Client: Which surface of the target does the binder cover?

Consultant: A mostly helical face of an AraC-family transcriptional regulator from Alphaproteobacteria, along with the neighbouring loops. The binder is an antibody Fv. All structures and outcomes here are computed predictions, not laboratory measurements.

Client: These are the sequences, numbered sequentially along each chain rather than by an antibody scheme.

Target: MGTVCEAIYADPADPRGSEAWGAELGMSGRTLARRFEAELGMSFRSWRRRLRLFKAIELLGGGMDVTQTAMELGYGSSSAFIYAFRTDMGCGPQTYMRGRMMSLVTR

Starting Fv: VH: EVQLVESGGGLVQPGGSLRLSCATSGYTDDDYTRHWMRQAPGKGLEWVAGIWDLIGITSYADSVKGRFTISVDKSKNTLYLQMNSLRAEDTAVYYCARLEAEVERDTIIENEVWGQGTLVTVSS VL: DIQMTQSPSSLSASVGDRVTITCRASQDIDKFLNWYQQKPGKAPKLLIYYASNLASGVPSRFSGSGSGTDYTLTISSLQPEDFATYYCQQADSRVYTFGAGTKVEIK

Predicted structure:
């Protein structure tokens, strides 16, 4: 599972799901998911979502716009990225960054 | 296949307490956002509370803030709503819902599941 | 809290009619607007997310549009199964709010 994590960390836009990675490693997607959870304490899907979310915050914080951030993380559209971000964060990326910028200004 | 089953509704006096449960059945993981909604008889939908599990944040409607507490027991895959200081206006059918967005390239596969609802009646 | 003003509160239409429902937010919600359908005795069903995207399995006769404060749900050709109450819901903040609903009845 270390190889899968290293590949996705190097390229967060990697489109390979658990089925595709399972095929790469000679196992079913279900078997890969089970072993991934046993070794890492969370599902492959959860781990990748968490990685992409933290990378999104890093890229946005570094000044990348929302559309470019969506592309860097392998989303097919900015709408898909914004929806996923709001679903996980409870607010859109621009709203999140506005709150963060206000915190930095008031220090 | 994921199903949500609410329980714990019933008749309670004003000022009383009640705990609603929302058990998840089927295969699931811990990456989804969970909510409670309610609908008073003959009225529209109202959002009550949400928990964003990935980031550990909760939020509440103003009408219930300070009285209701949302929580998750991950070992039992069960969502709770602790309702204290109940009022007549809290009478409603309460729904739990799970919201998850899965994104495969340019396709969003939203996985939104709602329970059947449980009735809470707050009456003398 | 963000207030959602939905109109009309009810309407009567014939099968095949074009139906338009509007929703106005008390502030700019940046397209974080969902549409739900609810039939009597049933839980709500997501139709449209992020103002204009169809949820899975939703027929193409449903469409959403809008930005800023003004949003619209359109049913291009009403079908018998479309009798329901429709709700808009803002998700711009972590305090979600619904519109009062629009009941669609057959003439």
């Amino acid at each position: 599972m270390g190889t899968v994590c290293e590949a996705i960390y190097a390229d967060p836009a990697d489109p390979r799901g658990s089925e595709a990675w399972g095929a790469e490693l000679g196992m079913s997607g279900r078997t890969l998911a089970r072993r991934f959870e046993a070794e890492l304490g969370m599902s492959f899907r959860s781990w990748r979502r968490r990685l992409r979310l933290f990378k999104a915050i890093e890229l946005l914080g570094g000044g990348m716009d929302v559309t470019q951030t969506a592309m860097e993380l392998g989303y097919g559209s900015s709408s898909a990225f914004i929806y996923a971000f709001r679903t996980d964060m409870g607010c859109g990326p621009q709203t999140y960054m506005r709150g963060r910028m206000m915190s930095l200004v008031t220090r | 296949e994921v199903q949500l089953v609410e329980s714990g509704g019933g008749l309670v006096q004003p000022g009383g307490s009640l705990r609603l449960s929302c058990a998840t059945s089927g295969y699931t993981d811990d990456d989804y956002t969970r909510h409670w909604m309610r609908q008073a008889p003959g009225k529209g939908l109202e959002w009550v509370a949400g928990i964003w599990d990935l980031i550990g944040i909760t939020s509440y409607a103003d009408s219930v803030k300070g009285r209701f507490t949302i929580s998750v027991d991950k070992s039992k895959n069960t969502l709770y709503l602790q309702m204290n200081s109940l009022r007549a206006e809290d009478t409603a059918v309460y729904y739990c819902a799970r919201l998850e967005a899965e994104v495969e390239r340019d396709t969003i596969i939203e996985n939104e599941v709602w329970g059947q609802g449980t009735l809470v009646t707050v009456s003398s | 809290d963000i207030q959602m003003t939905q109109s009309p509160s009810s309407l009567s239409a014939s099968v095949g009619d074009r139906v338009t429902i509007t929703c106005r937010a008390s502030q700019d919600i940046d397209k974080f607007l969902n549409w739900y359908q609810q039939k009597p005795g049933k839980a709500p069903k997501l139709l449209i997310y992020y103002a204009s995207n169809l949820a899975s399995g939703v027929p193409s006769r449903f469409s959403g549009s809008g930005s800023g404060t003004d949003y619209t749900l359109t049913i291009s050709s009403l079908q018998p199964e479309d009798f329901a109450t429709y709700y808009c819901q803002q998700a711009d903040s972590r305090v979600y709010t619904f519109g009062a609903g629009t009941k669609v009845e057959i003439k």

Does light-chain F32→P, in CDR-L1, cost us anything in binding?

Consultant: Yes, predicted binding drops. The phenylalanine rests against target I82, R86 and G92, whereas the proline variant finds no reliable pose. Proline probably covers too little of that patch or distorts the loop.

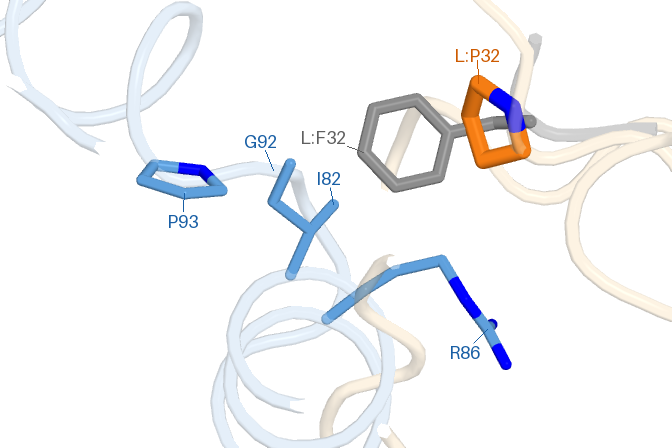
Light-chain F32→P overlaid on the earlier pose near I82, R86 and G92, with the old side chain gray, the new one orange and target residues blue. Only one of the repeated predictions is pictured each time, with dashes for its possible hydrogen bonds; a bond that most other predictions lack is treated as absent in the text.

Client: Tell me whether heavy-chain E102→R, in CDR-H3, gains or loses affinity.

Consultant: It gains predicted affinity and becomes the current lead. A salt bridge with target R45 gives way to two positive side chains lying together, so that contact does not explain the gain. Small shifts elsewhere may contribute: heavy-chain V103 now meets target A84, and light-chain Y50 meets Y83.

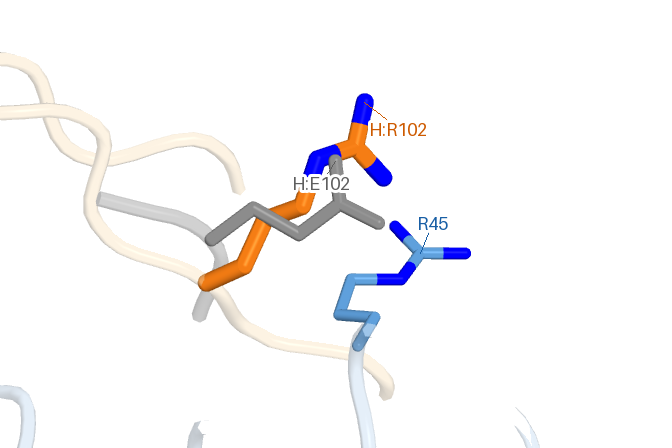
Heavy-chain E102→R beside target R45.

Client: Rate heavy-chain R102→W as positive, negative or null for affinity.

Consultant: Strongly negative, by prediction. Arginine lies along target R45, but tryptophan leaves no credible docking arrangement. Since glutamate and arginine both permit one, I infer that a flexible polar chain suits this spot better than a rigid double ring.

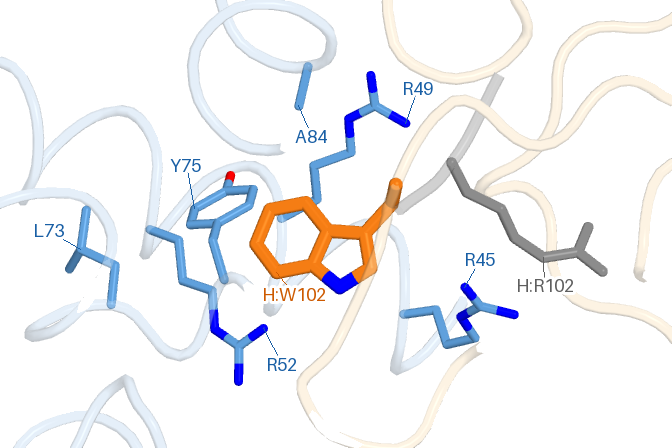
Heavy-chain R102→W near target R45, R49, Y75 and A84.

Client: How does heavy-chain T33→F in CDR-H1, with W52→L in CDR-H2, fare against the current lead?

Consultant: It fares worse in the model. Threonine hydrogen-bonds to the target's T87 backbone, while phenylalanine, lacking a hydroxyl, makes no lasting contact. Leucine keeps tryptophan's contact with G90 and adds M89, but heavy-chain D31 loses a salt bridge to R50. Either replacement could be responsible.

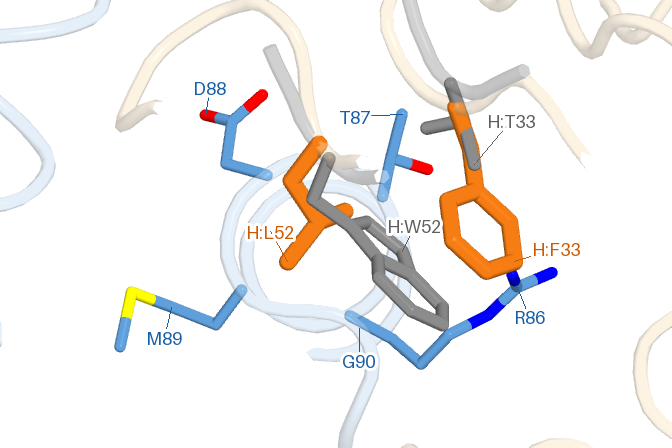
Heavy-chain T33→F and W52→L near target T87, M89 and G90.

Client: Does heavy-chain L54→D in CDR-H2, with light-chain Y49→R in the framework, cost us anything?

Consultant: No, predicted binding roughly holds, though the current lead stays. Aspartate gives up leucine's contacts with target R50, L53 and D88, while arginine takes over tyrosine's place against Y83. The pose also changes, so this says little about either replacement in the previous arrangement.

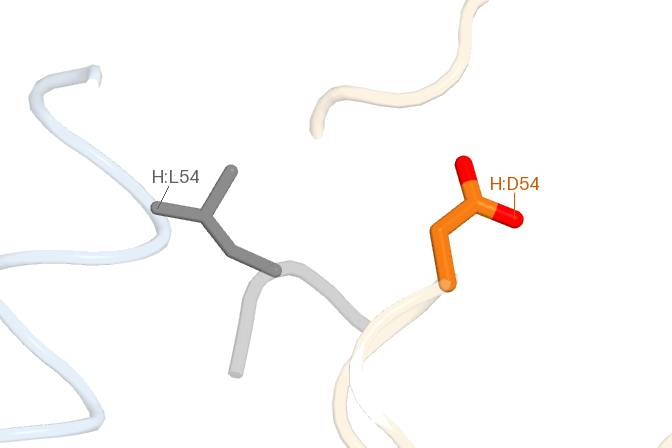
Heavy-chain L54→D, with the old binder overlaid on the new pose and no target residue close enough to draw.

Client: Does heavy-chain D106→M in CDR-H3, with light-chain Y96→W in CDR-L3, gain or lose affinity?

Consultant: It loses a great deal of predicted affinity. Aspartate sits against target G76 and tyrosine grazes R86; with both replaced, the model cannot place the binder reliably. The larger side chains may crowd these sites, but this step cannot separate their effects.

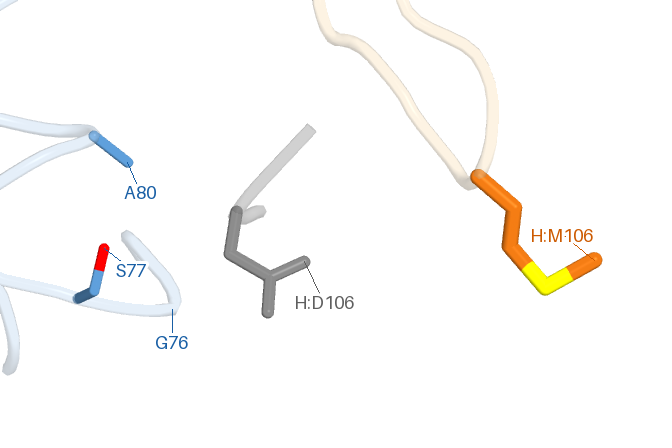
Heavy-chain D106→M overlaid on the earlier pose near target G76, S77 and A80.

Client: How would you rate heavy-chain E110→Q, in CDR-H3?

Consultant: Negative, most likely. The glutamate only brushes target Y83, yet the glutamine variant has no dependable pose. So light a contact hardly explains that. With the shape nearly unchanged, I suspect the negative charge matters on this arginine-rich surface.

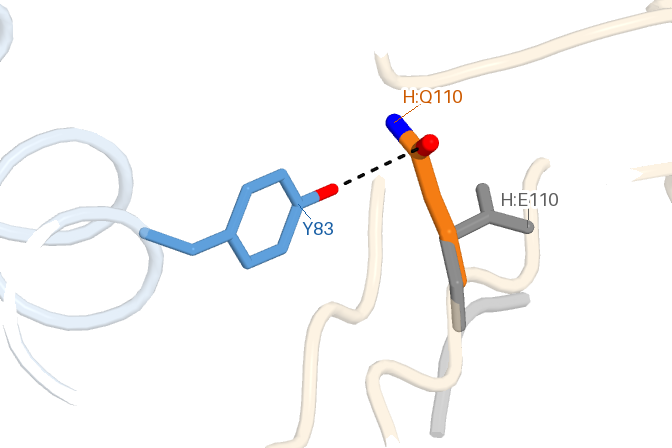
Heavy-chain E110→Q beside target Y83.

Client: How does light-chain Y96→V compare with the current lead?

Consultant: Far worse, as modelled. Tyrosine makes only a glancing contact with target R86, but valine leaves the docking unresolved. Perhaps the ring also supports the loops where the heavy and light chains meet.

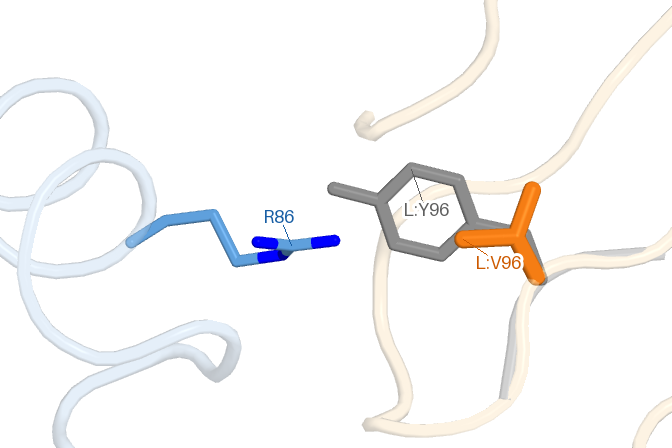
Light-chain Y96→V overlaid on the earlier pose near target R86.

Client: Is there a binding cost to heavy-chain A101→G, in CDR-H3?

Consultant: No, it gains predicted binding and becomes the current lead. Alanine lies against target Y83 and T87, whereas glycine hydrogen-bonds to T87 through its backbone. Heavy-chain D106 and light-chain D92 also gain hydrogen bonds, to the backbones of target G76 and G92 respectively. Removing the methyl group plausibly lets the loop settle more closely.

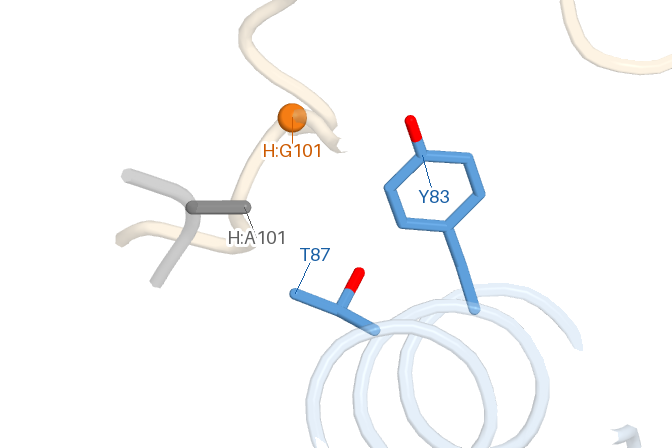
Heavy-chain A101→G near target Y83 and T87.

Client: Tell me whether heavy-chain L54→W gains or loses affinity.

Consultant: Predicted affinity falls sharply. Leucine now nestles among target S46, R49, R50 and D88. Tryptophan keeps the last two and reaches L53, but leaves S46 and R49, while light-chain D92 loses its hydrogen bonds to G92. The bulk may nudge the whole binder out of position.

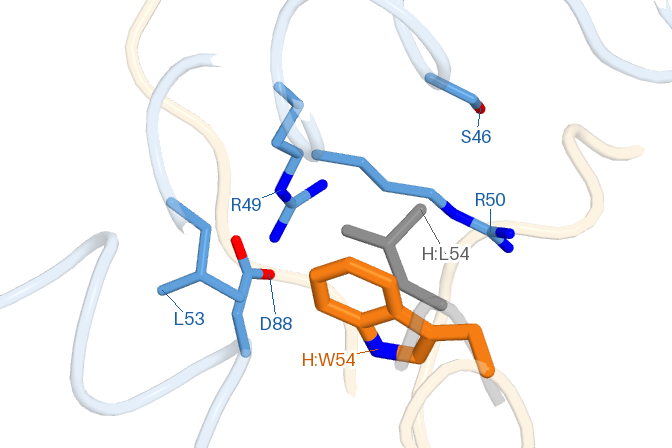
Heavy-chain L54→W among target S46, R49, R50, L53 and D88.

Client: Rate heavy-chain L54→F for affinity.

Consultant: Probably negative. Like tryptophan, phenylalanine trades target S46 and R49 for L53. Its predicted penalty is smaller, consistent with a site that accommodates rings less well as they grow.

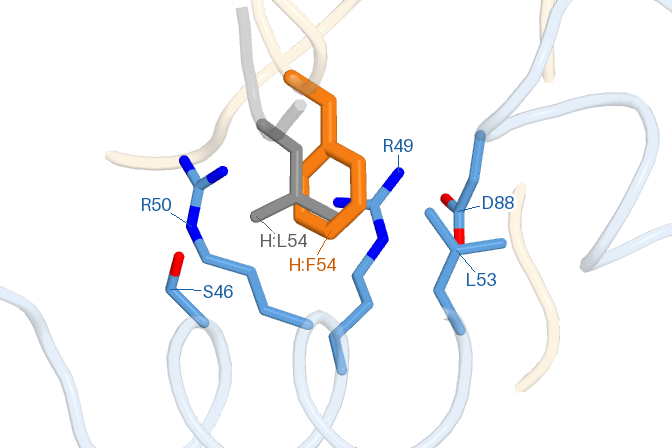
Heavy-chain L54→F among target S46, R49, R50, L53 and D88.

Client: How does heavy-chain L54→F fare together with its neighbour I55→V?

Consultant: Worse than the current lead, by prediction. Phenylalanine contacts target R49, R50, L53 and D88, with a backbone hydrogen bond to R50, but still misses S46. The shorter valine only skims M89, where isoleucine sits snugly, and light-chain D92 loses a hydrogen bond to G92. Trimming the neighbour does not appear to rescue the ring.

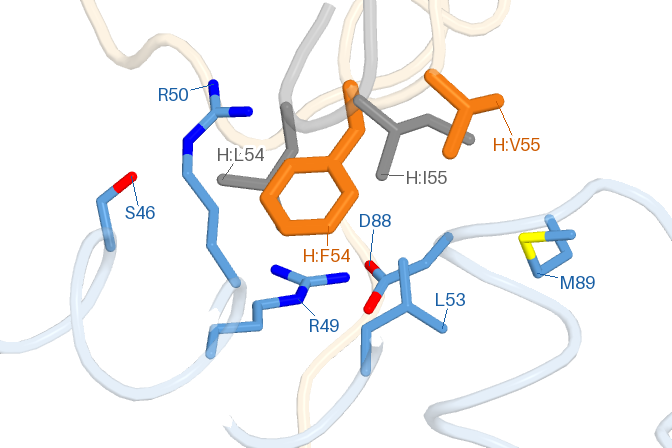
Heavy-chain L54→F and I55→V near target R49, R50, L53, D88 and M89.

Client: Does heavy-chain V103→L, in CDR-H3, cost us anything?

Consultant: Yes, the predicted loss is large. Valine fits against target A80 and A84, and leucine yields no trustworthy pose. Those alanines probably form a close-fitting hydrophobic seat with little room for a longer side chain.

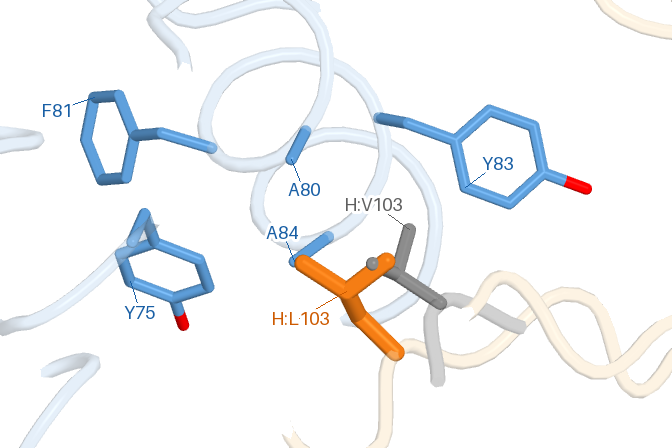
Heavy-chain V103→L near target A80, Y83 and A84.

Client: Does light-chain R94→S, in CDR-L3, gain or lose affinity?

Consultant: It loses affinity in the model. Arginine hydrogen-bonds to the target's M89 backbone and lies across G90. Serine offers a backbone-to-backbone bond with G90 instead, which apparently cannot replace the long side chain's reach and coverage.

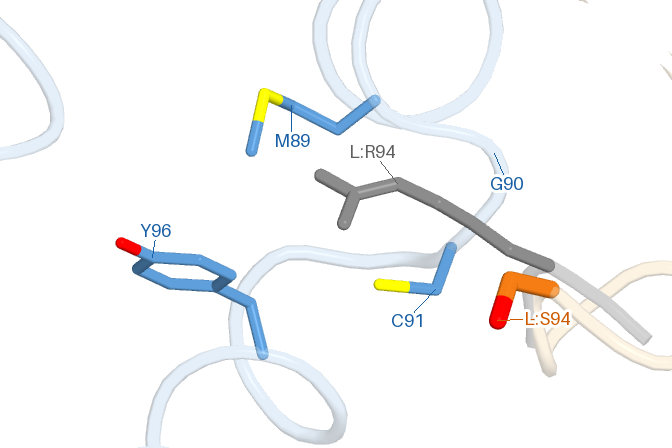
Light-chain R94→S near target M89, G90 and C91.

Client: Rate light-chain F32→L together with light-chain A91→D, in CDR-L3.

Consultant: Positive, most likely, and the pair becomes the current lead. Leucine keeps phenylalanine's contacts with target I82 and R86 while giving up Y83 and G92. Aspartate stays against R86, as alanine does, and adds a salt bridge. Light-chain Y50 also gains a hydrogen bond to S79. Charge pairing is a plausible reason, but neither replacement is tested alone.

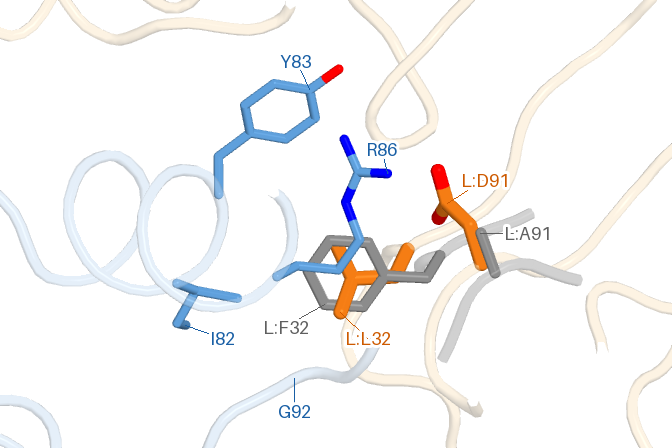
Light-chain F32→L and A91→D near target I82, Y83, R86 and G92.

Client: How does light-chain D92→E, in CDR-L3, compare with the current lead?

Consultant: It is predicted to fare worse. Aspartate hydrogen-bonds to target G92 and T95. Glutamate engages T95 more extensively and keeps the backbone-to-backbone bond with G92, but loses the side-chain bond there. The shorter acid may simply have the better geometry.

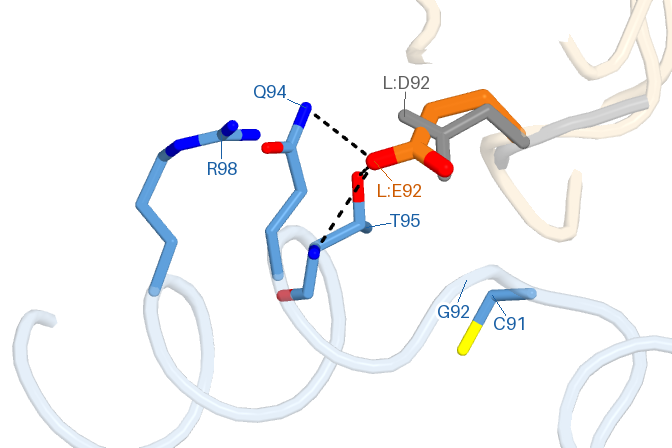
Light-chain D92→E near target G92, Q94 and T95.

Client: Does heavy-chain D106→Y cost us any binding?

Consultant: Yes, a great deal, by prediction. Aspartate tucks against target G76 and hydrogen-bonds to its backbone, while the tyrosine variant has no convincing pose. This loop seems to suit a small polar partner, which also fits the earlier step containing methionine.

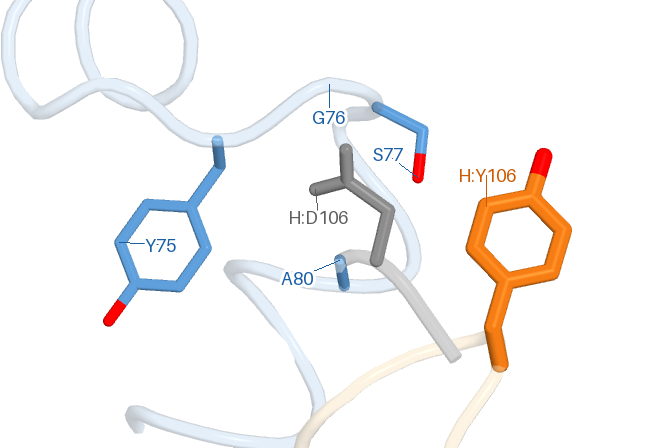
Heavy-chain D106→Y overlaid on the earlier pose near target Y75, G76, S77 and A80.

Client: Which design comes out best overall?

Consultant: The one carrying heavy-chain E102→R and A101→G with light-chain F32→L and A91→D. Its predicted binding is far better than the starting design's, though confidence in the modelled interface is only moderate.

Final Fv: VH: EVQLVESGGGLVQPGGSLRLSCATSGYTDDDYTRHWMRQAPGKGLEWVAGIWDLIGITSYADSVKGRFTISVDKSKNTLYLQMNSLRAEDTAVYYCARLEGRVERDTIIENEVWGQGTLVTVSS VL: DIQMTQSPSSLSASVGDRVTITCRASQDIDKLLNWYQQKPGKAPKLLIYYASNLASGVPSRFSGSGSGTDYTLTISSLQPEDFATYYCQQDDSRVYTFGAGTKVEIK

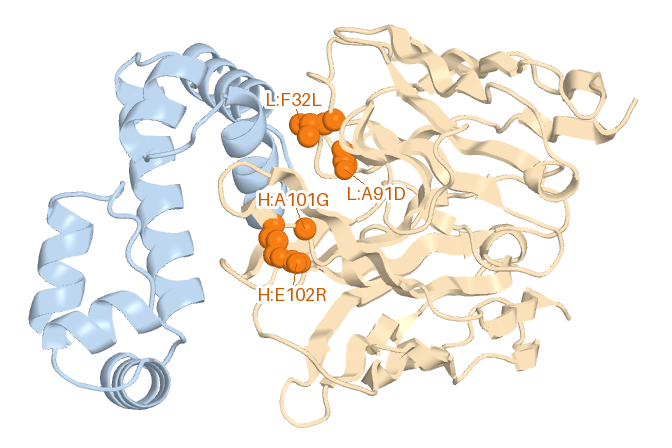
The whole final complex, with the target pale blue, the binder pale orange and side chains that differ from the start as orange spheres.

Client: So what does this target want from a binder?

Consultant: The predictions favor close-fitting side chains along the target helix from S79 to T87. That means valine at heavy-chain 103 against A80 and A84, glycine at heavy-chain 101, and a hydrophobic residue at light-chain 32 over I82. They also favor acids around target R86, where heavy-chain E110 and light-chain D91 both form salt bridges in the final model.

The flanking backbone wants hydrogen-bond partners: heavy-chain D106 for G76, heavy-chain T33 for T87, light-chain R94 for M89, light-chain Y96 for G90 and light-chain D92 for G92. Leucine at heavy-chain 54 suits the patch around target R50. Arginine is preferred at heavy-chain 102, although it makes no clear target contact in the final model.

The predictions argue against aromatic rings at heavy-chain 54, 102 and 106, proline at light-chain 32, shrinking light-chain 94 or 96, and neutralizing heavy-chain 110. Even one extra carbon is disfavored at heavy-chain 103 and light-chain 92.